Student: The target is the transcription elongation factor GreA from a Spirochaetota bacterium, and the binder is a nanobody. Residues are numbered sequentially along each chain, not by an antibody scheme.
Target: MSGVMILADGLKRLKALVNLLRANRKTDKAAALASRVSFLEAQERSGSKLPRVWPNSYVTVKNLDSGETYGYKLVFPNEADGGKGNISLLTPLGMALIGRERGESFVYNSPGGLVRMVLLDLSNED
Starting nanobody: EVQLVESGGGLVQPGGSLRLSCAASGSISNILFMAWYRQAPGKGRELVAGILSDGRTLYADSVKGRFTISRDNAKNTLYLQMNSLRPEDTAVYYCAFDIRRGFWRTSEAYWGQGTLVTVSS

The predicted pose of the binder on its target:
């Protein structure tokens, strides 16, 4: 199965998660995720072939203030395992990563304040 | 293994220019990010400028328009051209490479020893 087929299936699963969040009255998370999903959908519609972060992407990210670099796999919430570096796409960092391209810098709101990051690398599952 | 050696630091008057060099030796492959950081006495380390493997650059706001990061791929050398230097640019400057080693989730940061830049007022 090509990466393009996996990415199309990922949109369906992400939309389902948005709907689940709405059904459970988690409106702030639902809105944040829906925004990232709409961005991904627009990129797919435009025919863009740039690799972007999706569920099950492996990412290498760098905190631009501390200089620390981290490796994660971005997963659906039921697959999260901090000990294995599998972060839920519903965490602040996870949501901020959805749809980012390699080399993109971004800011996300952590419990400790705003964190500036750069996406150094990503790998999507085959 | 990768070793990084900085050079080009020194004493310069405000408004002056310096060019820092960072020579990389060893097995240089799968470089994710090359960057210059600086640390002034009593302060934390901060990013000055970075360059991604595809050539895109990023800069700290405090140095935009004055500093230029560049790379010579043939020589595996990273540069920082520093113009219009100010006393607040005084710091030890470090180069650092982030390199992916083997397995996807393993990456290593390699740091140089640092080179002192002093801008006297």
Everything said here about structure or binding is a structure prediction model's opinion of the interface, not a laboratory measurement. The first variant joins D54N in CDR2 to W104Y and T106G in CDR3. How does it do against the starting design?

Tutor: Predicted binding is improved, so D54N/W104Y/T106G becomes the working design. The binder's D54 touches nothing steadily, whereas N54 hydrogen-bonds to the backbone of target R102. W104 packs against Y58, V59, T60, D121 and L122; Y104 packs on Y58, K73, K84 and G85 and hydrogen-bonds to N86. G106 makes only slight contacts. Tyrosine probably suits this spot by being both aromatic and polar, but the whole pose shifts and the three substitutions can't be separated.

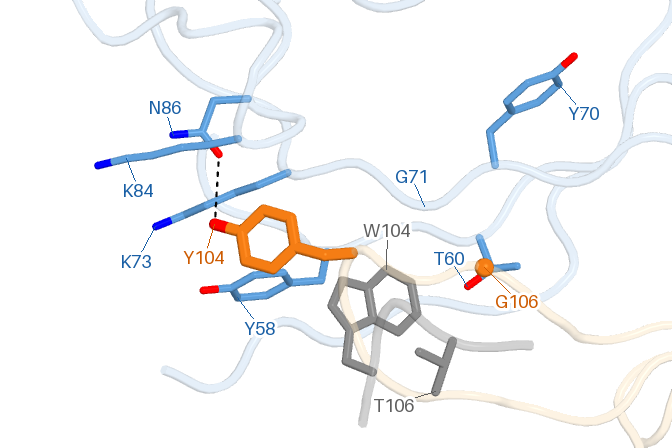
W104Y and T106G near target residues Y58, K73, K84 and N86, with the old side chains gray, the new ones orange and the target's blue. Here and below, any dashes link polar atoms that lie close in one sampled model; the text follows the consensus of the predictions, so the two can differ.

Student: Next, L58G in CDR2 with S107N in CDR3?

Tutor: Predicted binding is strongly reduced, and the working design stays. L58 packs on target V118, and S107 hydrogen-bonds to T69 through both its backbone and its side chain. The model can't place the variant with confidence, so its new contacts are unknown. Glycine has no side chain to replace leucine's greasy one, which may be part of the trouble.

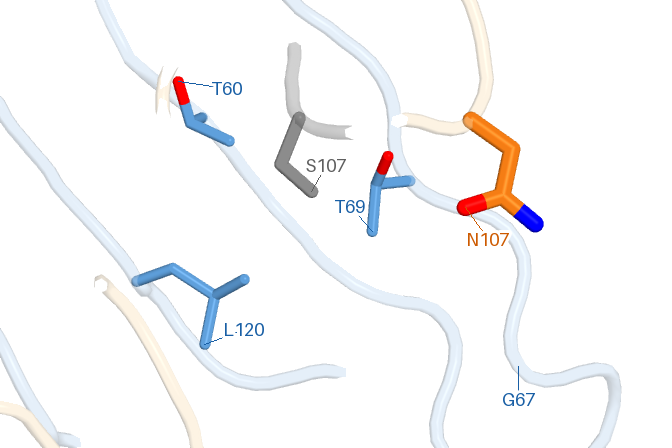
S107N, laid onto the earlier design's pose, near target residues T60, G67, T69 and L120.

Student: What about R56N in CDR2, with Y104L and S107N in CDR3?

Tutor: Predicted binding is again far lower, so nothing is carried forward. This time the pose is readable. R56 forms a salt bridge with target E101 and packs on G103; N56 holds nothing steadily. L104 still packs on Y58 and K73, and adds Y72, but loses the hydrogen bond to N86. N107 packs on T69 without S107's hydrogen bonds. F103 gains contacts with V59, D121 and L122, apparently not enough to compensate for the lost polar ones.

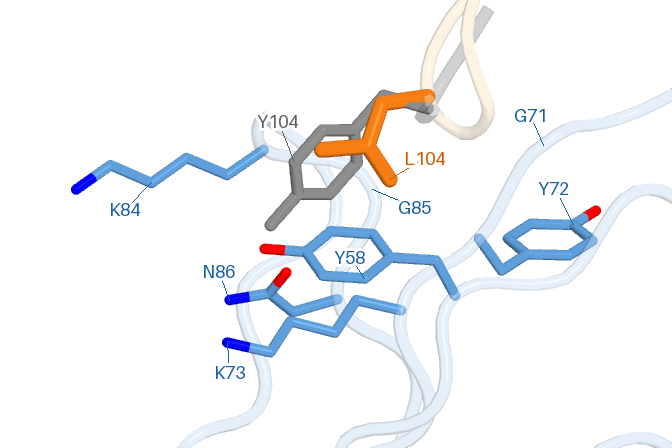
Y104L near target residues Y58, Y72, K73 and N86.

Student: And L52R in CDR2, plus Y104L and S107F?

Tutor: That variant's predicted binding is also much reduced. In the working design, L52 packs on target G103, V118 and L120, a largely greasy patch where a charged arginine is likely to be unwelcome. Y104 and S107 change too, however, and without a trustworthy pose the blame can't be divided.

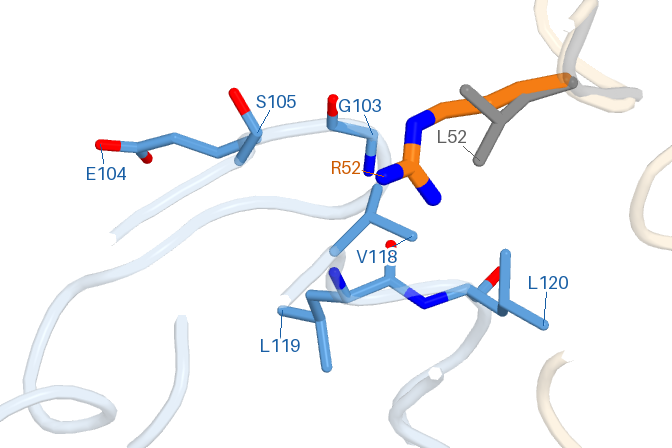
L52R, laid onto the earlier design's pose, near target residues G103, V118 and L120.

Student: Now S53L/N54S in CDR2 with Y104I in CDR3.

Tutor: A large drop in predicted binding, and the working design is unchanged. S53 hydrogen-bonds to target R102, N54 to that residue's backbone, and Y104 to N86. Leucine and isoleucine can't make side-chain hydrogen bonds, which may matter here. Serine at 54 still could, so its part is unclear, and no reliable pose settles it.

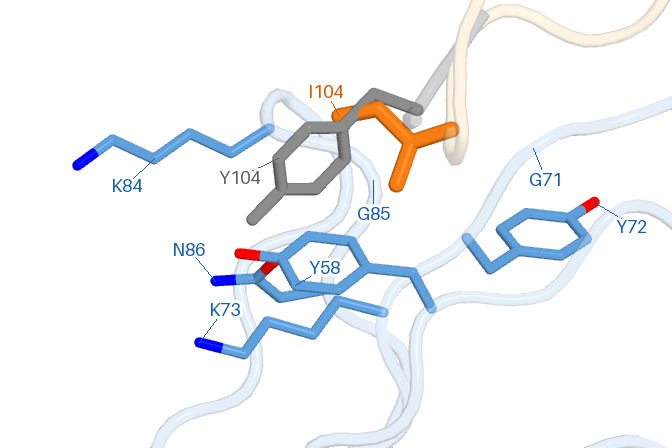
Y104I, laid onto the earlier design's pose, near target residues Y58, K73, K84 and N86.

Student: How about F33Y in CDR1 with D98S in CDR3?

Tutor: Predicted binding falls steeply. F33 packs on target K62 and L120, while D98 forms a salt bridge with K62. Serine carries no charge, so that salt bridge can't form, a plausible cause. Whether tyrosine's added hydroxyl also hurts can't be told, since the model offers no dependable placement.

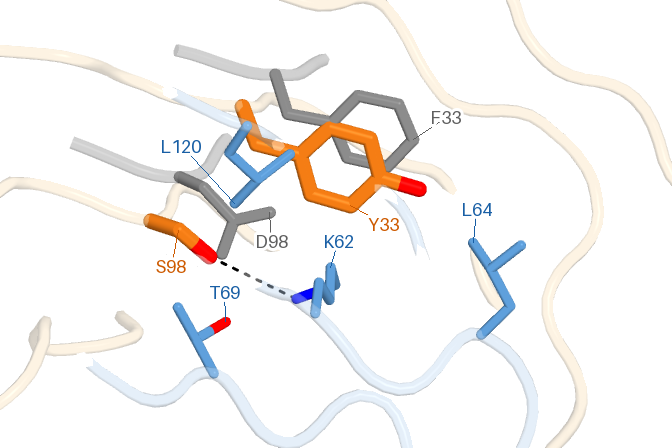
F33Y and D98S near target residues K62, L64, T69 and L120.

Student: Then L58M in CDR2 with D98T in CDR3?

Tutor: Predicted binding is sharply reduced here too, and the same working design remains. Methionine is greasy like the leucine that packs on target V118, so that exchange looks mild. Threonine, like serine, is uncharged and can't pair with K62, which makes it the likelier culprit. With the pose uncertain, that stays an inference.

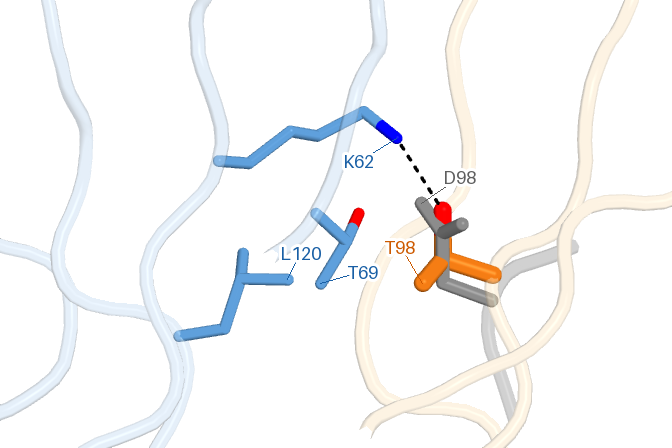
D98T near target residues K62, T69 and L120.

Student: The next variant has L52V in CDR2, and F103P and E108D in CDR3.

Tutor: Predicted binding is improved, and L52V/F103P/E108D joins the working design. V52 keeps its packing on target G103 and L120 but gives up V118. P103 loses F103's packing on Y58 and S123, and position 108 has no steady contact before or after. Elsewhere, L32 reaches T60, N54 packs on R102, and R105 hydrogen-bonds to the backbone of K84, while Y104 loses packing on K73, K84 and G85. These mixed changes don't clearly explain the gain.

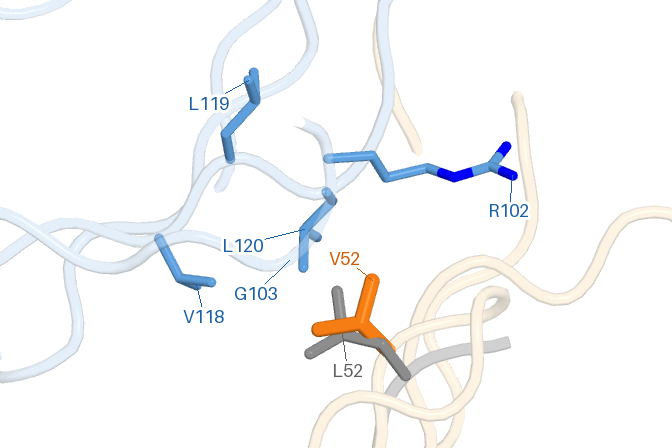
L52V near target residues R102, G103, V118 and L120.

Student: From there, V52S and N54L in CDR2, with D98F in CDR3?

Tutor: Predicted binding drops severely, so the new working design stands. V52 packs on target G103 and L120, N54 hydrogen-bonds to the backbone of R102, and D98 pairs with K62. All three swap chemical character: greasy to polar, polar to greasy, charged to aromatic. Any could be harmful, and the model finds no firm pose to separate them.

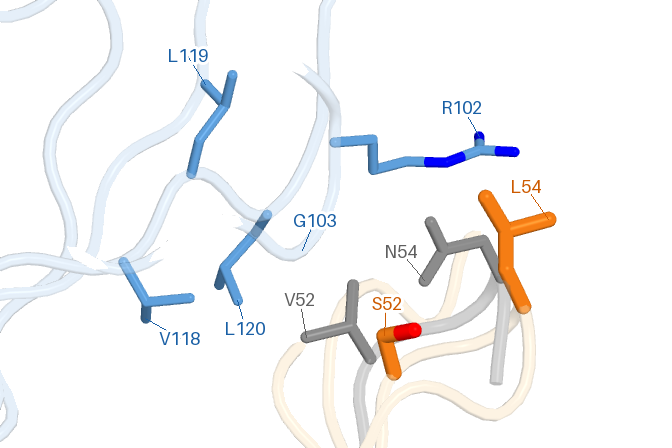
V52S and N54L, laid onto the earlier design's pose, near target residues R102, G103, V118 and L120.

Student: L32R in CDR1, with D98T and Y104G in CDR3?

Tutor: Much reduced predicted binding once more. L32 packs on target T60 and D121, D98 pairs with K62, and Y104 packs on Y58. Threonine removes the charge and glycine the aromatic ring, so two anchors are probably lost together. The effect of arginine at 32 is hidden, as the pose is unreliable.

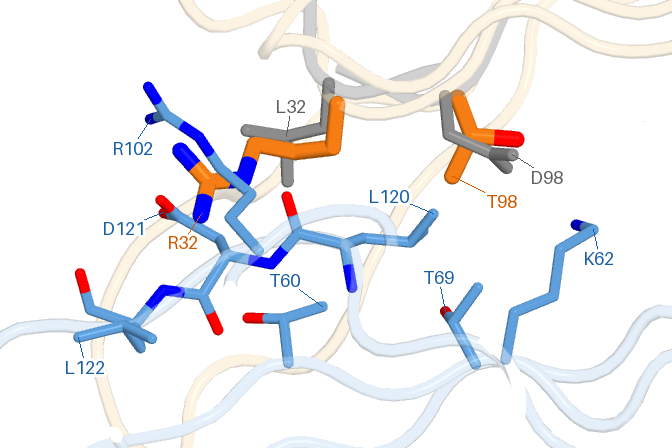
L32R and D98T, laid onto the earlier design's pose, near target residues T60, K62, T69 and D121.

Student: Staying in CDR3, what do G102P, R105T and A109K do?

Tutor: Together they leave predicted binding far lower. R105 packs on target Y58, G71 and Y72 and hydrogen-bonds to the backbone of K84 and G85; T105 makes just a slight contact with G71. K109 gains a hydrogen bond to the backbone of G67 but sits close to K62, and two positive charges repel, a possible cost. Position 102 has no steady contact either way, and the pose shifts.

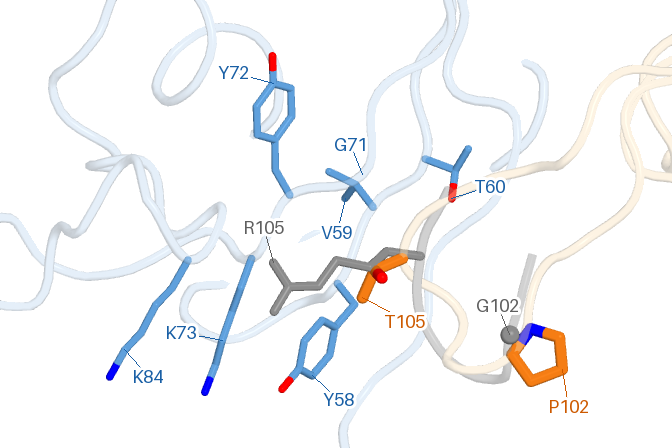
R105T and G102P near target residues Y58, G71, Y72 and K84.

Student: S53N and L58H in CDR2, with S107V in CDR3?

Tutor: Predicted binding is heavily reduced, with no change to the working design. S53 now has only slight contact with target R102 and L120, so it seems a less likely cause. L58 packs on L64 and V118, where histidine is more polar, and valine can't replace the side-chain hydrogen bond from S107 to T69. The model's placement is too uncertain to say more.

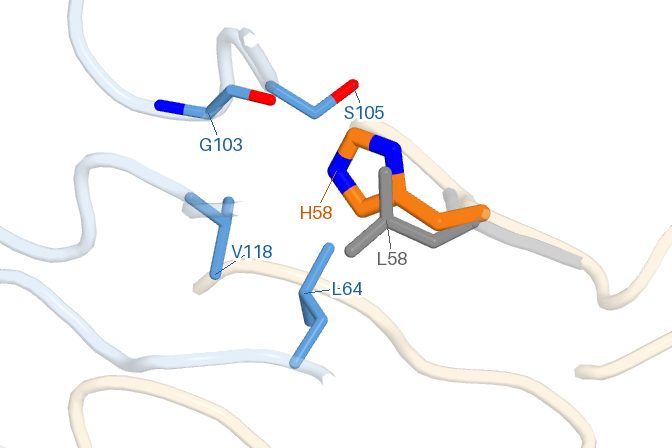
L58H, laid onto the earlier design's pose, near target residues L64, G103 and V118.

Student: Y104W, R105F and A109K, all in CDR3?

Tutor: This one also has greatly reduced predicted binding. W104 still packs on target Y58, but F105 keeps only a faint touch on G71 in place of R105's packing and hydrogen bonds. K109 merely brushes G67. Y37, in the framework, loses its hydrogen bond to K62, and the backbone of G106 loses one to T60. Fewer polar contacts probably contribute to the decline.

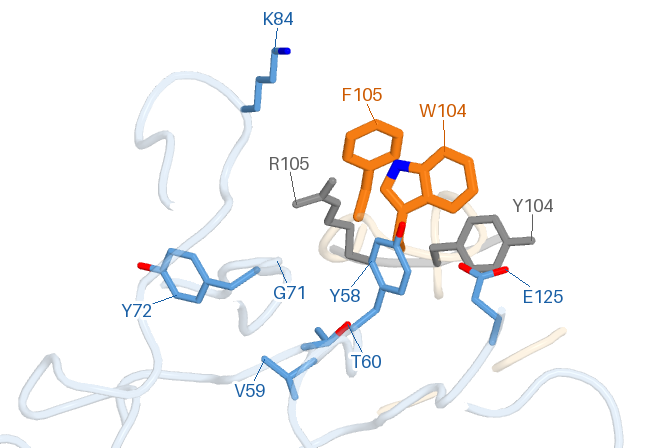
R105F and Y104W near target residues Y58, G71, Y72 and K84.

Student: R105E with A109Q, at the same two CDR3 positions?

Tutor: Predicted binding is improved, and R105E/A109Q enters the working design. E105 gives up R105's packing and side-chain hydrogen bonds, keeping a backbone-to-backbone hydrogen bond with target G71. Q109 lightly touches K62 and G67. L32 gains L120, P103 gains Y58 and Y104 gains K73, while G106 loses its bond to T60. Glutamate's negative charge may suit a surface with lysines nearby, but no salt bridge appears, so the contacts leave the gain largely unexplained.

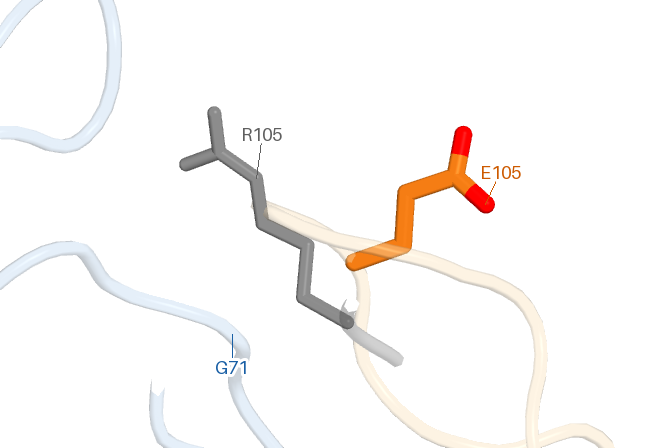
R105E near target residue G71, with the old binder laid onto the new pose.

Student: R56Y in CDR2, with P103E and Y104F in CDR3?

Tutor: Predicted binding is markedly reduced. Y56 still packs on target E101 and G103, and hydrogen-bonds to E101, but the salt bridge is gone. E103 hardly contacts Y58. F104 stays aromatic and packs on Y58, Y72 and K73, yet lacks the hydroxyl and loses the hydrogen bond to N86. Those lost polar links may explain the drop, though not which matters most.

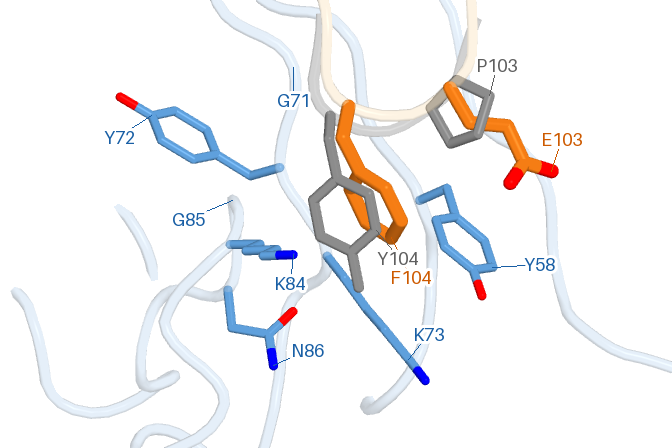
Y104F and P103E near target residues Y58, Y72, K73 and N86.

Student: Y104Q with S107Y in CDR3?

Tutor: A steep fall in predicted binding, and the working design holds. Q104 leaves Y104's whole set of contacts for a faint one with target E125. Y107 still packs on T69 and hydrogen-bonds to its backbone, but the bond from the binder's own backbone disappears. Losing the aromatic ring at 104 is a likely factor, though both positions change.

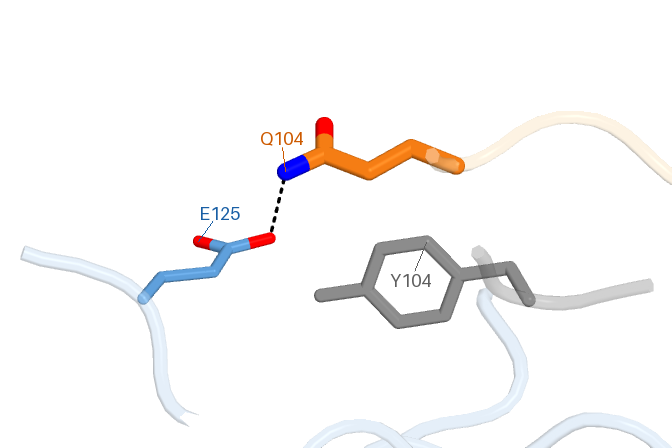
Y104Q near target residue E125, with the old binder laid onto the new pose.

Student: And L32W in CDR1, R56Y in CDR2 and S107R in CDR3?

Tutor: Predicted binding is far lower here as well. L32 packs on target T60, L120 and D121, R56 pairs with E101, and S107 hydrogen-bonds to T69. Tryptophan and arginine are much bulkier than the residues they replace, so crowding is possible, but no confident placement exists to check it.

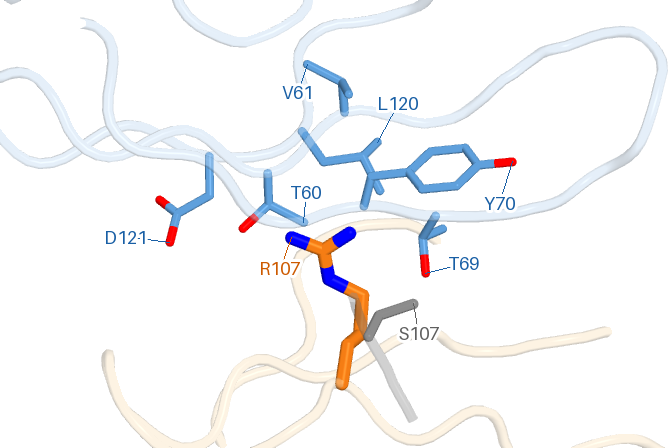
S107R, laid onto the earlier design's pose, near target residues T60, T69, L120 and D121.

Student: So which design ends up best?

Tutor: The one carrying R105E/A109Q on top of the two earlier improved sets. Its predicted binding is far better than the starting design's.
Final nanobody: EVQLVESGGGLVQPGGSLRLSCAASGSISNILFMAWYRQAPGKGRELVAGIVSNGRTLYADSVKGRFTISRDNAKNTLYLQMNSLRPEDTAVYYCAFDIRRGPYEGSDQYWGQGTLVTVSS

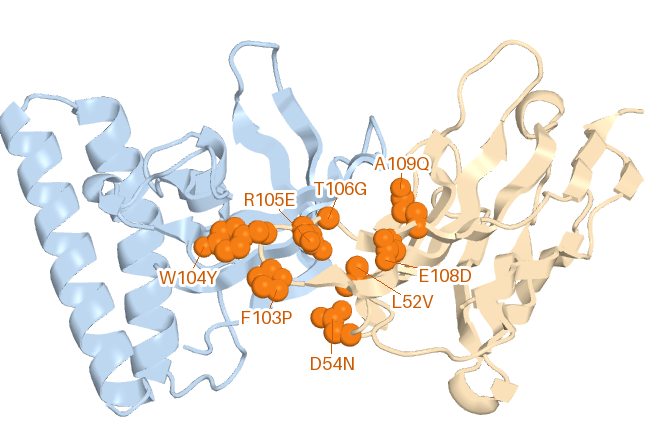
The whole final complex, with the target pale blue, the binder pale orange and the side chains that differ from the start as orange spheres.

Student: What does this target want from a binder?

Tutor: The predictions favor a few polar anchors around a greasy core. Keep a negative charge at 98 for target K62: serine, threonine and phenylalanine all accompany large losses. Keep tyrosine at 104, aromatic and able to hydrogen-bond near Y58 and N86; every replacement tried for it coincides with a drop. Keep small, polar S107 beside T69, and R56 opposite E101.

For the greasy side, F33 and L32 face L120, and position 52 accepts leucine or valine, while variants with arginine or serine there fare badly. Leucine at 58 is also best left alone. N54, beside R102, appears in both later gains, and its serine and leucine variants do poorly.

At 105, glutamate is favored over arginine, at least alongside A109Q. Avoid lysine at 109, near K62, though both variants carrying it also change 105. Y37 and R100, which contact K62 and D121, are never varied, so their importance is only expected. Indeed, no substitution is tested alone, so each of these preferences is a lead rather than a proven rule.